# Substitutions in an antibody Fv against a plasmid maintenance system killer protein

The starting design is an antibody Fv set against helices and loops of a plasmid maintenance system killer protein from Gammaproteobacteria. All structures and changes in binding described here are predictions, not measurements.

Target: MSYEFDDSDQRTRFDKSKHVSVSPSSMRKYHDWRRLIVDQNYSPKDAASAVGDSHYEQLKGKKFETYPIYSIRLNQTDRVTFIYPSSNSIKIINIGGHY

Starting design: VH: EVQLQESGPGLVKPSETLSLTCTVSGFSVSSYRVSWVRQPPGKGLEWLGVMKTNGRTDYNSVFKSRLTISKDNSKNQVSLKLSSVTAADTAVYYCARAGGPSVVLDYWGQGTLVTVSS VL: DIVLTQSPDSLAVSLGERATINCRASESVDLVSVPLLHWFQQKPGQPPKLLIYRASNRASGIPDRFSGSGSRTDFTLTISSLQAEDVAVYYCHQNNDKPYTFGGGTKVEIK

The two are predicted to dock like this:
């Protein structure tokens, strides 16, 4: 299954008041994760396994625009949060820091 | 059973447009990608491009200015158009299912020979 | 473009003996730790058939005499005991970076 990827909205209403600095290595991990999904047809979960130690999870009780929020870790402190608006799309809510 | 079948004219005149259709069964073009690959007689394989499930395409940049890949979900078909053909475009044209992680070309059509000749 | 160079161009091997085919990439075909290098078999008049995906995984229905290894830029396809039905041209293929490319092919024949 292929996913359409939307990462144009890099800040969410959850964290708009904060500036989040993401290390070059975390941004490379994010880019690699994105390439596995977009170019190689990996699910976000399988792509997280392939980039290593990413802890794919659904954030219990958290929603954005009625969709459950999911998360992967870029490092010990930085995460990517996202939703599935449809069966073949993914929308990035936040890159870096906590949600 | 997964099957792919290429169809179209076997002879195309220089400067005209080569037009092929890949009709698939056993899977849906709304759920799986389909790639086009060609093989000039006696030569190796060339990747042309891919139709993704969301309707977006990736093209080999060598052909991008002349190449259009499109699909019709209701007919379960993926089409290829290559404009301004020359004798160098003479080849067997294959469509192949590109599925699963790593977009593996796991099922191929039998191929159709297109000859470009005046 | 990532250029895949196969060696040898042709190979004659006695029945039951080992055939070894190399594929060298001009730059890494690994996305992170995922080797995006695949092997295809093509017999005359037939479409290519997937043998090995992601360097070392046999496709469904492929006999275990076929094996693959390698990472980054250097890859090998091995046929441990050549059979008559293995006479074919073998291609490596990368889909790490666009345009996706194939090697030039290696023709395997019975000696």
């Amino acid at each position: 299954m292929s996913y359409e990827f939307d990462d144009s909205d890099q800040r969410t209403r959850f964290d708009k008041s904060k500036h989040v600095s993401v290390s070059p290595s975390s941004m490379r991990k994010y880019h690699d994760w994105r390439r596995l999904i977009v170019d190689q047809n990996y699910s976000p979960k399988d792509a997280a396994s392939a980039v290593g130690d990413s802890h794919y999870e659904q954030l219990k009780g958290k929603k954005f625009e009625t969709y459950p929020i999911y998360s992967i870790r870029l490092n010990q402190t930085d995460r990517v949060t996202f939703i599935y608006p449809s069966s073949n799309s993914i929308k990035i809510i936040n890159i870096g820091g906590h949600y | 059973e997964v099957q792919l079948q290429e169809s179209g004219p076997g002879l195309v005149k220089p400067s005209e447009t080569l037009s092929l259709t890949c009709t698939v069964s056993g899977f849906s073009v709304s759920s799986y990608r389909v790639s086009w690959v060609r093989q000039p007689p006696g030569k190796g394989l060339e990747w042309l491009g891919v139709m993704k499930t969301n309707g977006r395409t990736d093209y080999n940049s060598v052909f991008k200015s002349r190449l259009t890949i499109s699909k019709d979900n209701s007919k379960n078909q993926v089409s290829l158009k290559l404009s301004s053909v020359t004798a160098a475009d003479t080849a067997v044209y294959y469509c192949a299912r590109a599925g699963g992680p790593s977009v593996v070309l796991d099922y191929w059509g039998q191929g159709t020979l297109v000859t470009v000749s005046s | 473009d990532i250029v895949l160079t196969q060696s040898p161009d042709s190979l004659a091997v006695s029945l039951g003996e080992r055939a070894t085919i190399n594929c060298r990439a001009s730059e890494s075909v690994d996305l992170v730790s995922v080797p995006l290098l695949h092997w295809f078999q093509q017999k005359p008049g037939q479409p290519p058939k997937l043998l090995i995906y992601r360097a070392s995984n046999r496709a469904s229905g492929i006999p275990d005499r076929f094996s693959g290894s390698g990472s980054r830029t250097d890859f090998t396809l091995t046929i441990s005991s050549l059979q008559a039905e293995d006479v074919a041209v073998y291609y490596c293929h990368q889909n790490n970076d666009k345009p996706y490319t194939f090697g030039g092919g290696t023709k395997v024949e019975i000696k």

Numbering is sequential within each chain. Antibody residues are marked VH or VL, and unmarked residues belong to the target.

VL Leu31 and VL Val32 lie against the helices, while VH Pro101 rests on Tyr42. The backbones of VH Ser102 and VL Asn95 hydrogen-bond to Gln40, VL Lys98 pairs with Asp39, and VH Arg33 reaches Ser2. Each trial is compared with the parent sequence, the best design up to that point.

## Trial 1: VH glycine 99 to proline and VL leucine 31 to proline

Together, these prolines are predicted to be strongly destabilizing for binding. VH Gly99 has no stable target contact, whereas VL Leu31 lies against Arg35 and Leu36. The variant cannot be placed reliably, and neither substitution can be blamed individually.

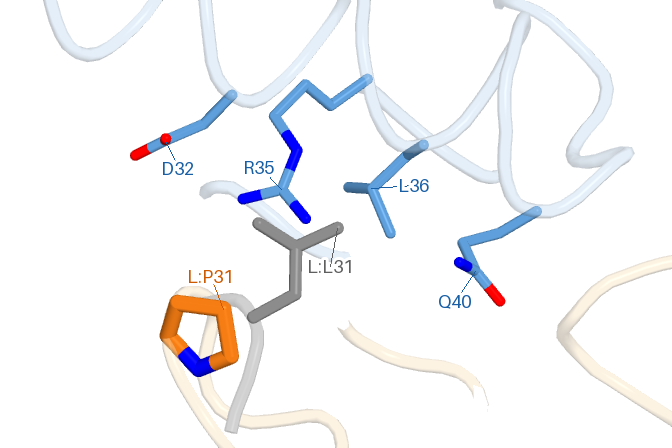
VL leucine 31 (gray) to proline (orange), overlaid on the earlier pose, with target Asp32, Arg35, Leu36 and Gln40 in blue. Dashes in these pictures mark polar contacts in a single prediction; the description keeps to bonds found in a majority of the models.

## Trial 2: VL leucine 31 to histidine

Histidine at VL 31 is expected to weaken binding. The pose is again uncertain, so the new contacts are unknown. A polar ring may be a poor replacement for leucine against Leu36 and the hydrocarbon portion of Arg35.

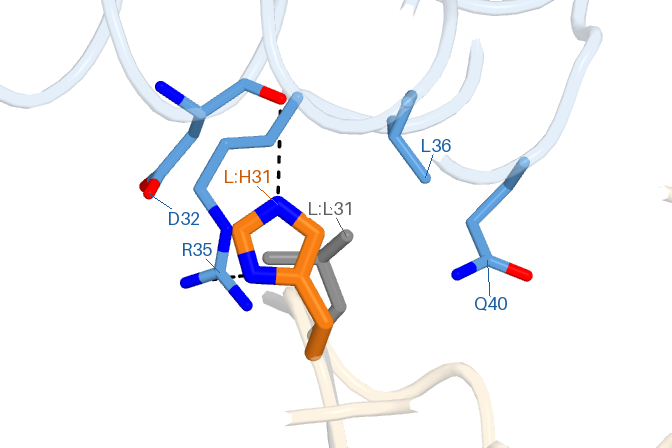
VL leucine 31 to histidine, near Asp32, Arg35 and Leu36.

## Trial 3: VH proline 101 to tryptophan

Tryptophan at VH 101 lowers this binder's predicted affinity. It keeps proline's contact with Tyr42 and also reaches Asp46, so lost contacts do not explain the result. Proline's constraint on the loop may matter more than added surface.

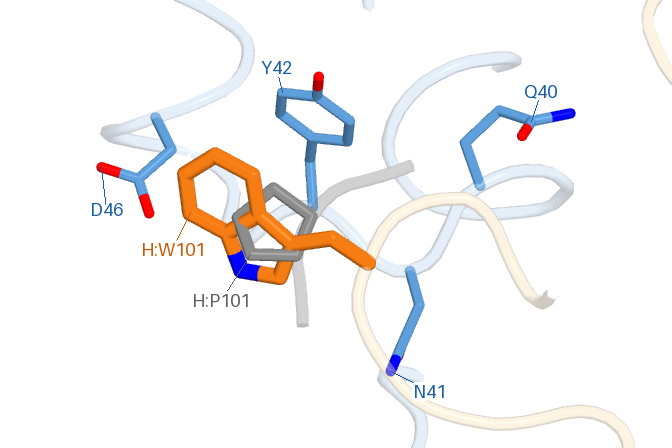
VH proline 101 to tryptophan, near Tyr42 and Asp46.

## Trial 4: VL valine 34 to phenylalanine and VL leucine 36 to tyrosine

This aromatic pair is modelled as destabilizing for binding. VL Phe34 loses valine's faint contacts with Leu36, Tyr42 and Ala50. VL Tyr36 retains the Gln40 contact and adds a hydrogen bond to Tyr42, but the backbone bond between VH Ser102 and Gln40 disappears. The combined bulk may displace the neighboring VH loop.

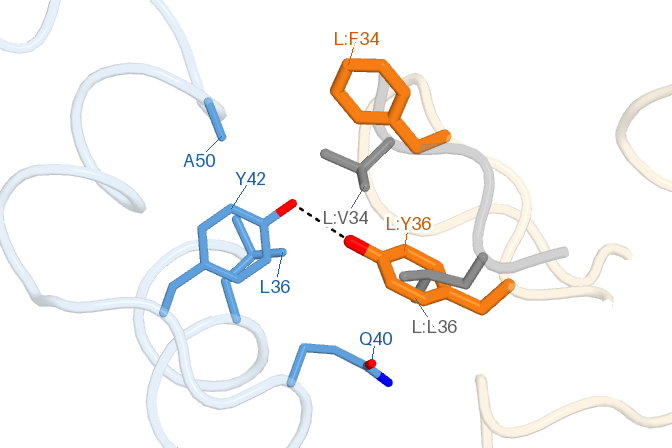
VL valine 34 to phenylalanine and VL leucine 36 to tyrosine, near Gln40 and Tyr42.

## Trial 5: VL valine 34 to isoleucine

Isoleucine at VL 34 is expected to strengthen binding. Where valine only grazes Leu36, Tyr42 and Ala50, isoleucine settles against Tyr42, its extra carbon plausibly closing a small hydrophobic gap. This variant becomes the parent sequence.

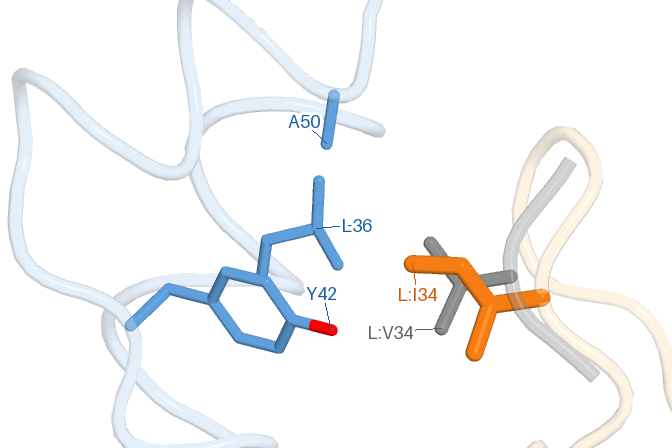
VL valine 34 to isoleucine, near Leu36, Tyr42 and Ala50.

## Trial 6: VH serine 102 to glycine

Glycine at VH 102 keeps predicted affinity about the same. The backbone bond to Gln40, which needs no side chain, survives. VH Ser30, VH Ser31 and VH Thr53 gain backbone hydrogen bonds to Asn88, Ser2 and Glu4, respectively, while VH Val103 loses contact with Gln40. Serine is retained.

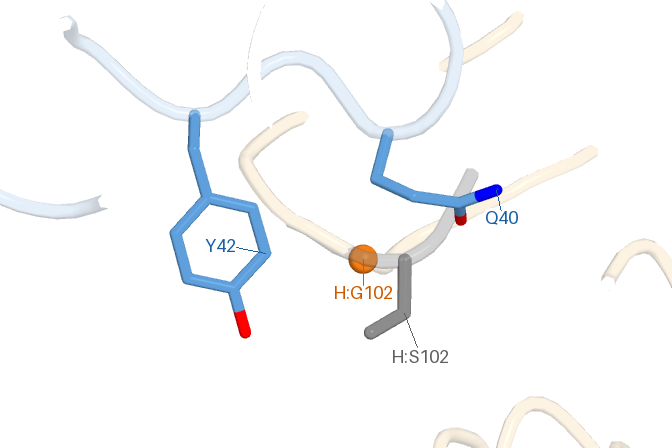
VH serine 102 to glycine, near Gln40 and Tyr42.

## Trial 7: VH asparagine 54 to phenylalanine

The computed verdict on phenylalanine at VH 54 is neutral for binding. Asparagine touches Glu4, whereas the ring spreads across Ser2, Tyr3, Glu4 and Asn88. Covering this largely polar patch may offer little hydrophobic reward, and the substitution is not kept.

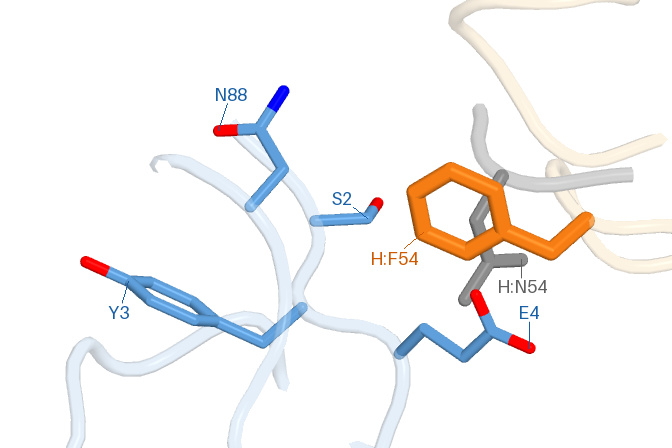
VH asparagine 54 to phenylalanine, near Ser2, Tyr3, Glu4 and Asn88.

## Trial 8: VL leucine 31 to tryptophan

Tryptophan at VL 31 is expected to weaken binding greatly. It adds Asp32 to leucine's contacts with Arg35 and Leu36, and the backbones of VH Ser31 and VH Gly100 gain hydrogen bonds to Ser2 and Asn41. However, VL Asn96 loses its side-chain bond to Arg35, suggesting that the large ring crowds that arginine.

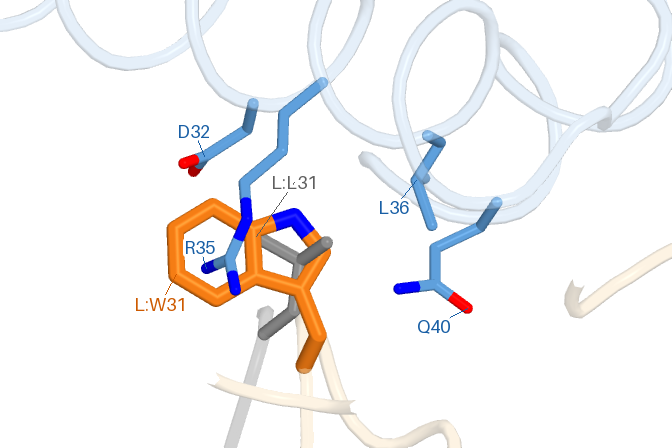
VL leucine 31 to tryptophan, near Asp32, Arg35 and Leu36.

## Trial 9: VL valine 32 to isoleucine

Isoleucine at VL 32 lowers predicted affinity. Both side chains sit against Asp32 and Val51, so the contacts offer no explanation. There may be little room here for another carbon.

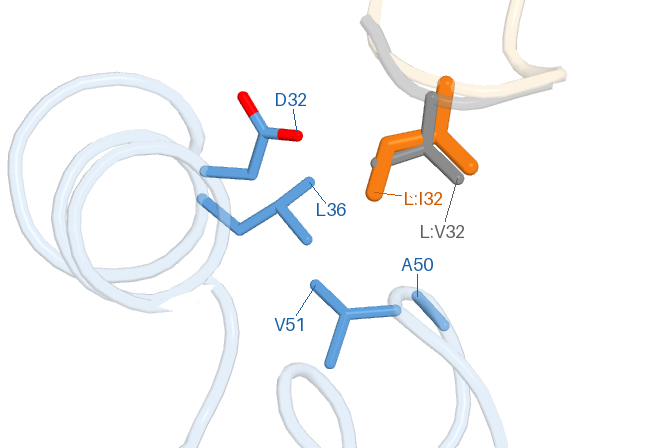
VL valine 32 to isoleucine, near Asp32 and Val51.

## Trial 10: VH arginine 33 to tryptophan

Tryptophan at VH 33 is modelled as stabilizing for binding. Arginine hydrogen-bonds to Ser2 and the backbone of Val38 and Asp39, whereas tryptophan lies across Ser2, Asp39 and Asn41. VH Asn54 loses contact with Glu4. A rigid, neutral ring probably costs less to bury than a flexible, charged chain. The substitution is carried forward.

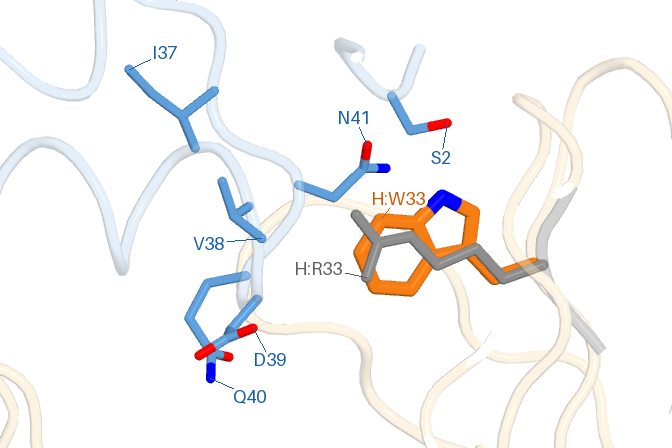
VH arginine 33 to tryptophan, near Ser2, Val38, Asp39 and Asn41.

## Trial 11: VL asparagine 96 to tyrosine

Tyrosine at VL 96 is expected to leave binding essentially unchanged. The backbone bond to Arg35 persists, while the side-chain bond gives way to packing against the same arginine, and VH Val103 gains contact with Asn41. The exchange appears even, and asparagine stays.

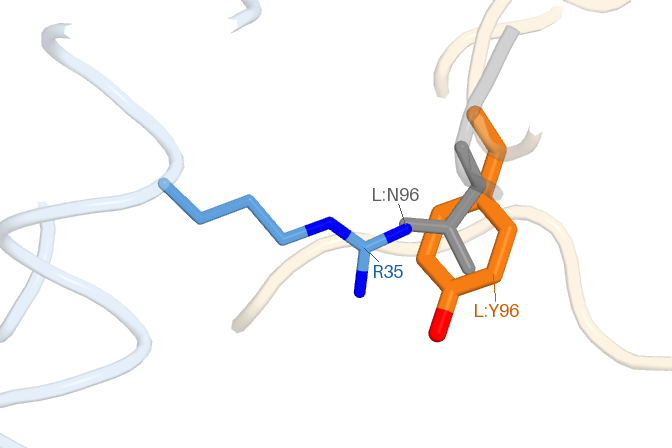
VL asparagine 96 to tyrosine, beside Arg35.

## Trial 12: VL aspartate 97 to asparagine

Asparagine at VL 97 holds computed affinity roughly level. A marginal contact with Arg35 becomes a hydrogen bond, but removing a negative charge near arginine may cancel the benefit. The parent sequence stands.

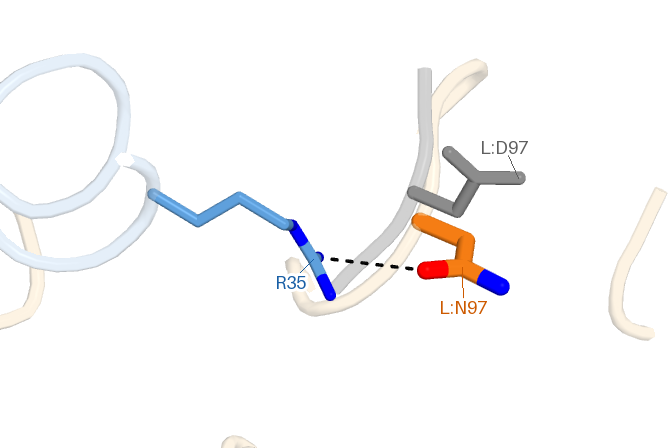
VL aspartate 97 to asparagine, beside Arg35.

## Trial 13: VH arginine 56 to alanine

Alanine at VH 56 is predicted to be neutral for binding. Both the packing and the salt bridge with Glu4 vanish, suggesting that this ion pair gains little over leaving its charges in water. Arginine is retained.

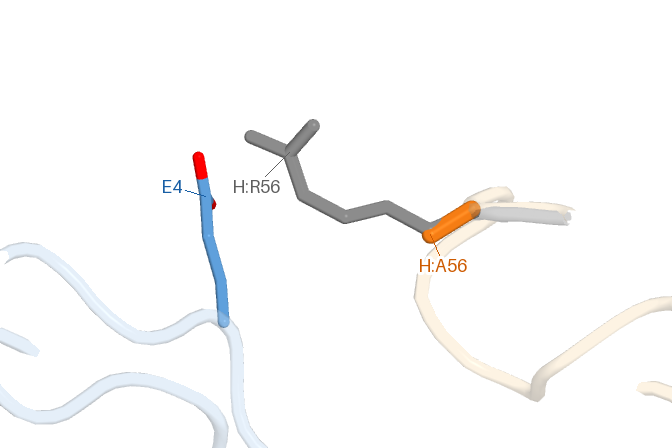
VH arginine 56 to alanine, beside Glu4.

## Trial 14: VH valine 104 to isoleucine and VL valine 32 to alanine

Together, these substitutions are expected to strengthen binding. VL Ala32 keeps valine's contact with Val51 but withdraws from Asp32, while neither residue at VH 104 consistently meets the target. Relief of crowding at VL 32 would fit trial 9, but altered packing within the antibody could also contribute. Their effects cannot be separated, and both enter the parent sequence.

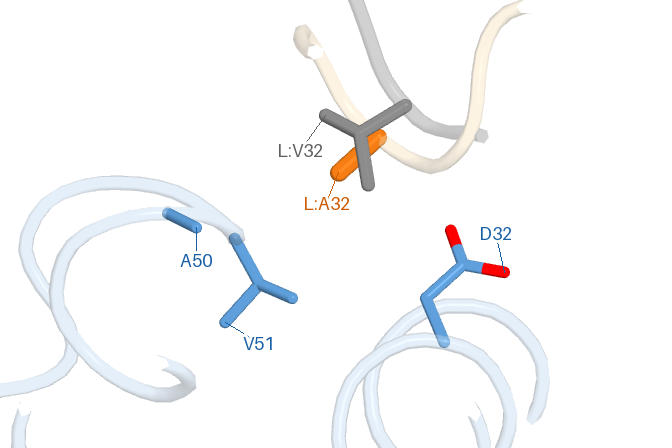
VL valine 32 to alanine, near Asp32, Ala50 and Val51.

## Trial 15: VL asparagine 96 to aspartate

Aspartate at VL 96 keeps predicted affinity about the same. The backbone bond to Arg35 remains, and the side-chain bond becomes a salt bridge. Stripping water from the carboxylate may offset the added attraction, and the substitution is set aside.

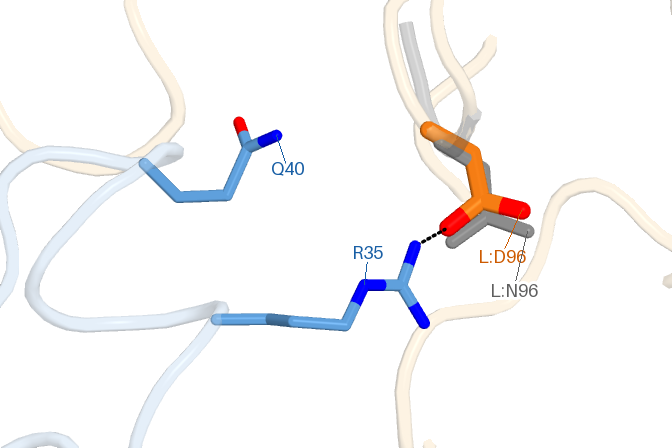
VL asparagine 96 to aspartate, near Arg35 and Gln40.

## Trial 16: VL lysine 98 to arginine

The computed verdict on arginine at VL 98 is neutral for binding. Either residue forms a salt bridge with Asp39, so the shape of the positive group seems to matter little. Lysine stays.

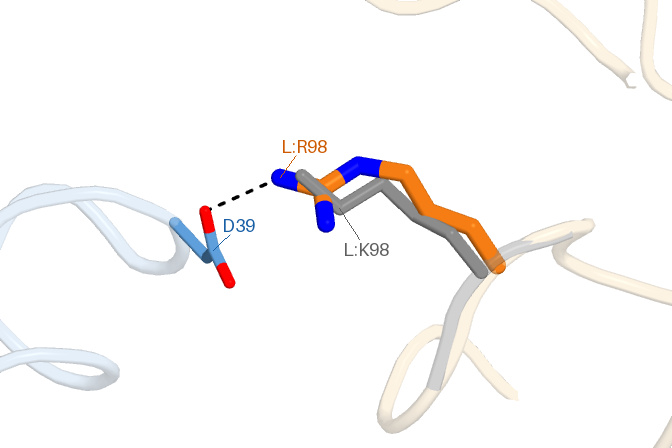
VL lysine 98 to arginine, beside Asp39.

## Trial 17: VL serine 33 to asparagine

Asparagine at VL 33 is expected to leave binding much as it is. Serine only brushes Ala50 and asparagine makes no lasting contact, consistent with a peripheral position. Serine is retained.

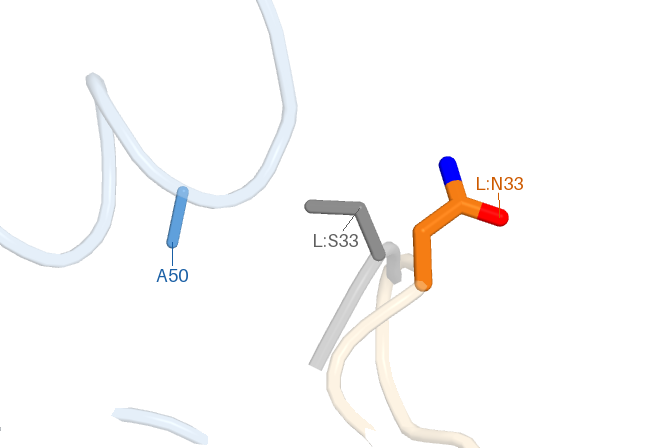
VL serine 33 to asparagine, beside Ala50.

## Trial 18: VH proline 101 to isoleucine and VL leucine 31 to histidine

This pair sharply lowers predicted affinity. VH Ile101 still meets Tyr42, and VL His31 keeps leucine's contacts with Asp32, Arg35 and Leu36 while adding hydrogen bonds to Arg35 and the Asp32 backbone. Ser2, however, loses its bond to the VH Thr53 backbone and its contact with VH Asn54. Burying a polar ring and loosening the VH loop may both contribute, in line with trials 2 and 3. Neither substitution is kept.

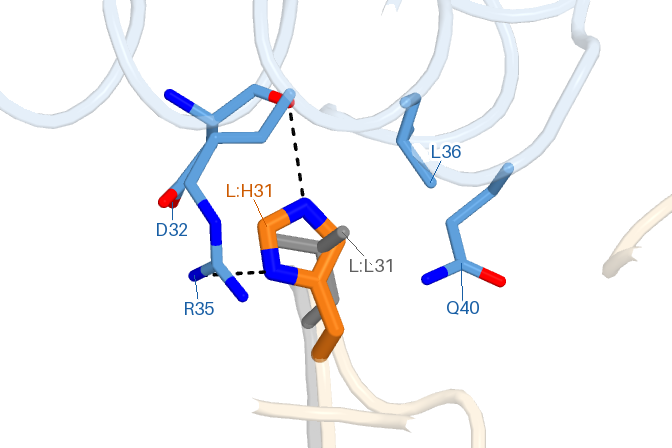
VL leucine 31 to histidine, near Asp32, Arg35 and Leu36.

## The resulting design

The best design comes from trial 14 and is predicted to bind far better than the start. It carries VH arginine 33 to tryptophan, VH valine 104 to isoleucine, VL valine 32 to alanine and VL valine 34 to isoleucine, and its interface is modelled with confidence.

Final design: VH: EVQLQESGPGLVKPSETLSLTCTVSGFSVSSYWVSWVRQPPGKGLEWLGVMKTNGRTDYNSVFKSRLTISKDNSKNQVSLKLSSVTAADTAVYYCARAGGPSVILDYWGQGTLVTVSS VL: DIVLTQSPDSLAVSLGERATINCRASESVDLASIPLLHWFQQKPGQPPKLLIYRASNRASGIPDRFSGSGSRTDFTLTISSLQAEDVAVYYCHQNNDKPYTFGGGTKVEIK

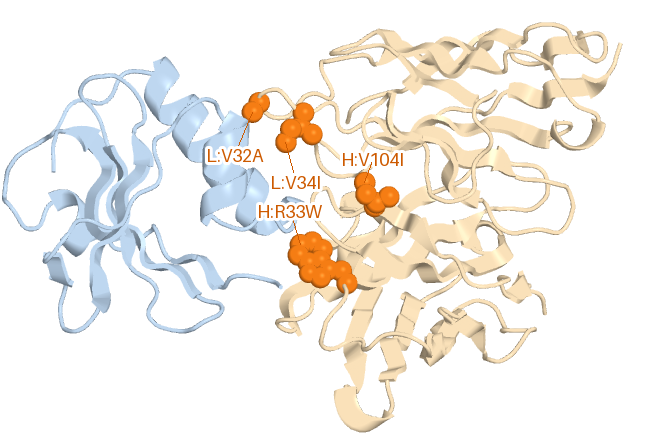
The final complex, with the target pale blue, the binder pale orange and the substituted side chains as orange spheres.

## What this target wants from a binder

The predictions favor closely fitted packing around the stretch from Arg35 to Tyr42. This means tryptophan at VH 33 against Ser2, Asp39 and Asn41, leucine at VL 31 against Arg35 and Leu36, and both isoleucine at VL 34 and proline at VH 101 against Tyr42. A small side chain appears to suit VL 32, although alanine is tested only alongside VH Ile104.

Backbone hydrogen bonds from VH Ser102 and VL Asn95 to Gln40, and from VL Asn96 to Arg35, accompany this packing, as do salt bridges from VH Lys52 and VL Lys98 to Asp39. Arginine serves about as well at VL 98, and VH 54, 56 and 102 and VL 33, 96 and 97 tolerate the replacements tried without improving.

The predictions disfavor rings at VL 31, extra bulk at VL 32, tryptophan at VH 101 and paired aromatics at VL 34 and 36. Added hydrogen bonds, salt bridges or contact surface do not by themselves raise predicted affinity, which appears to depend more on how well each side chain fits its site.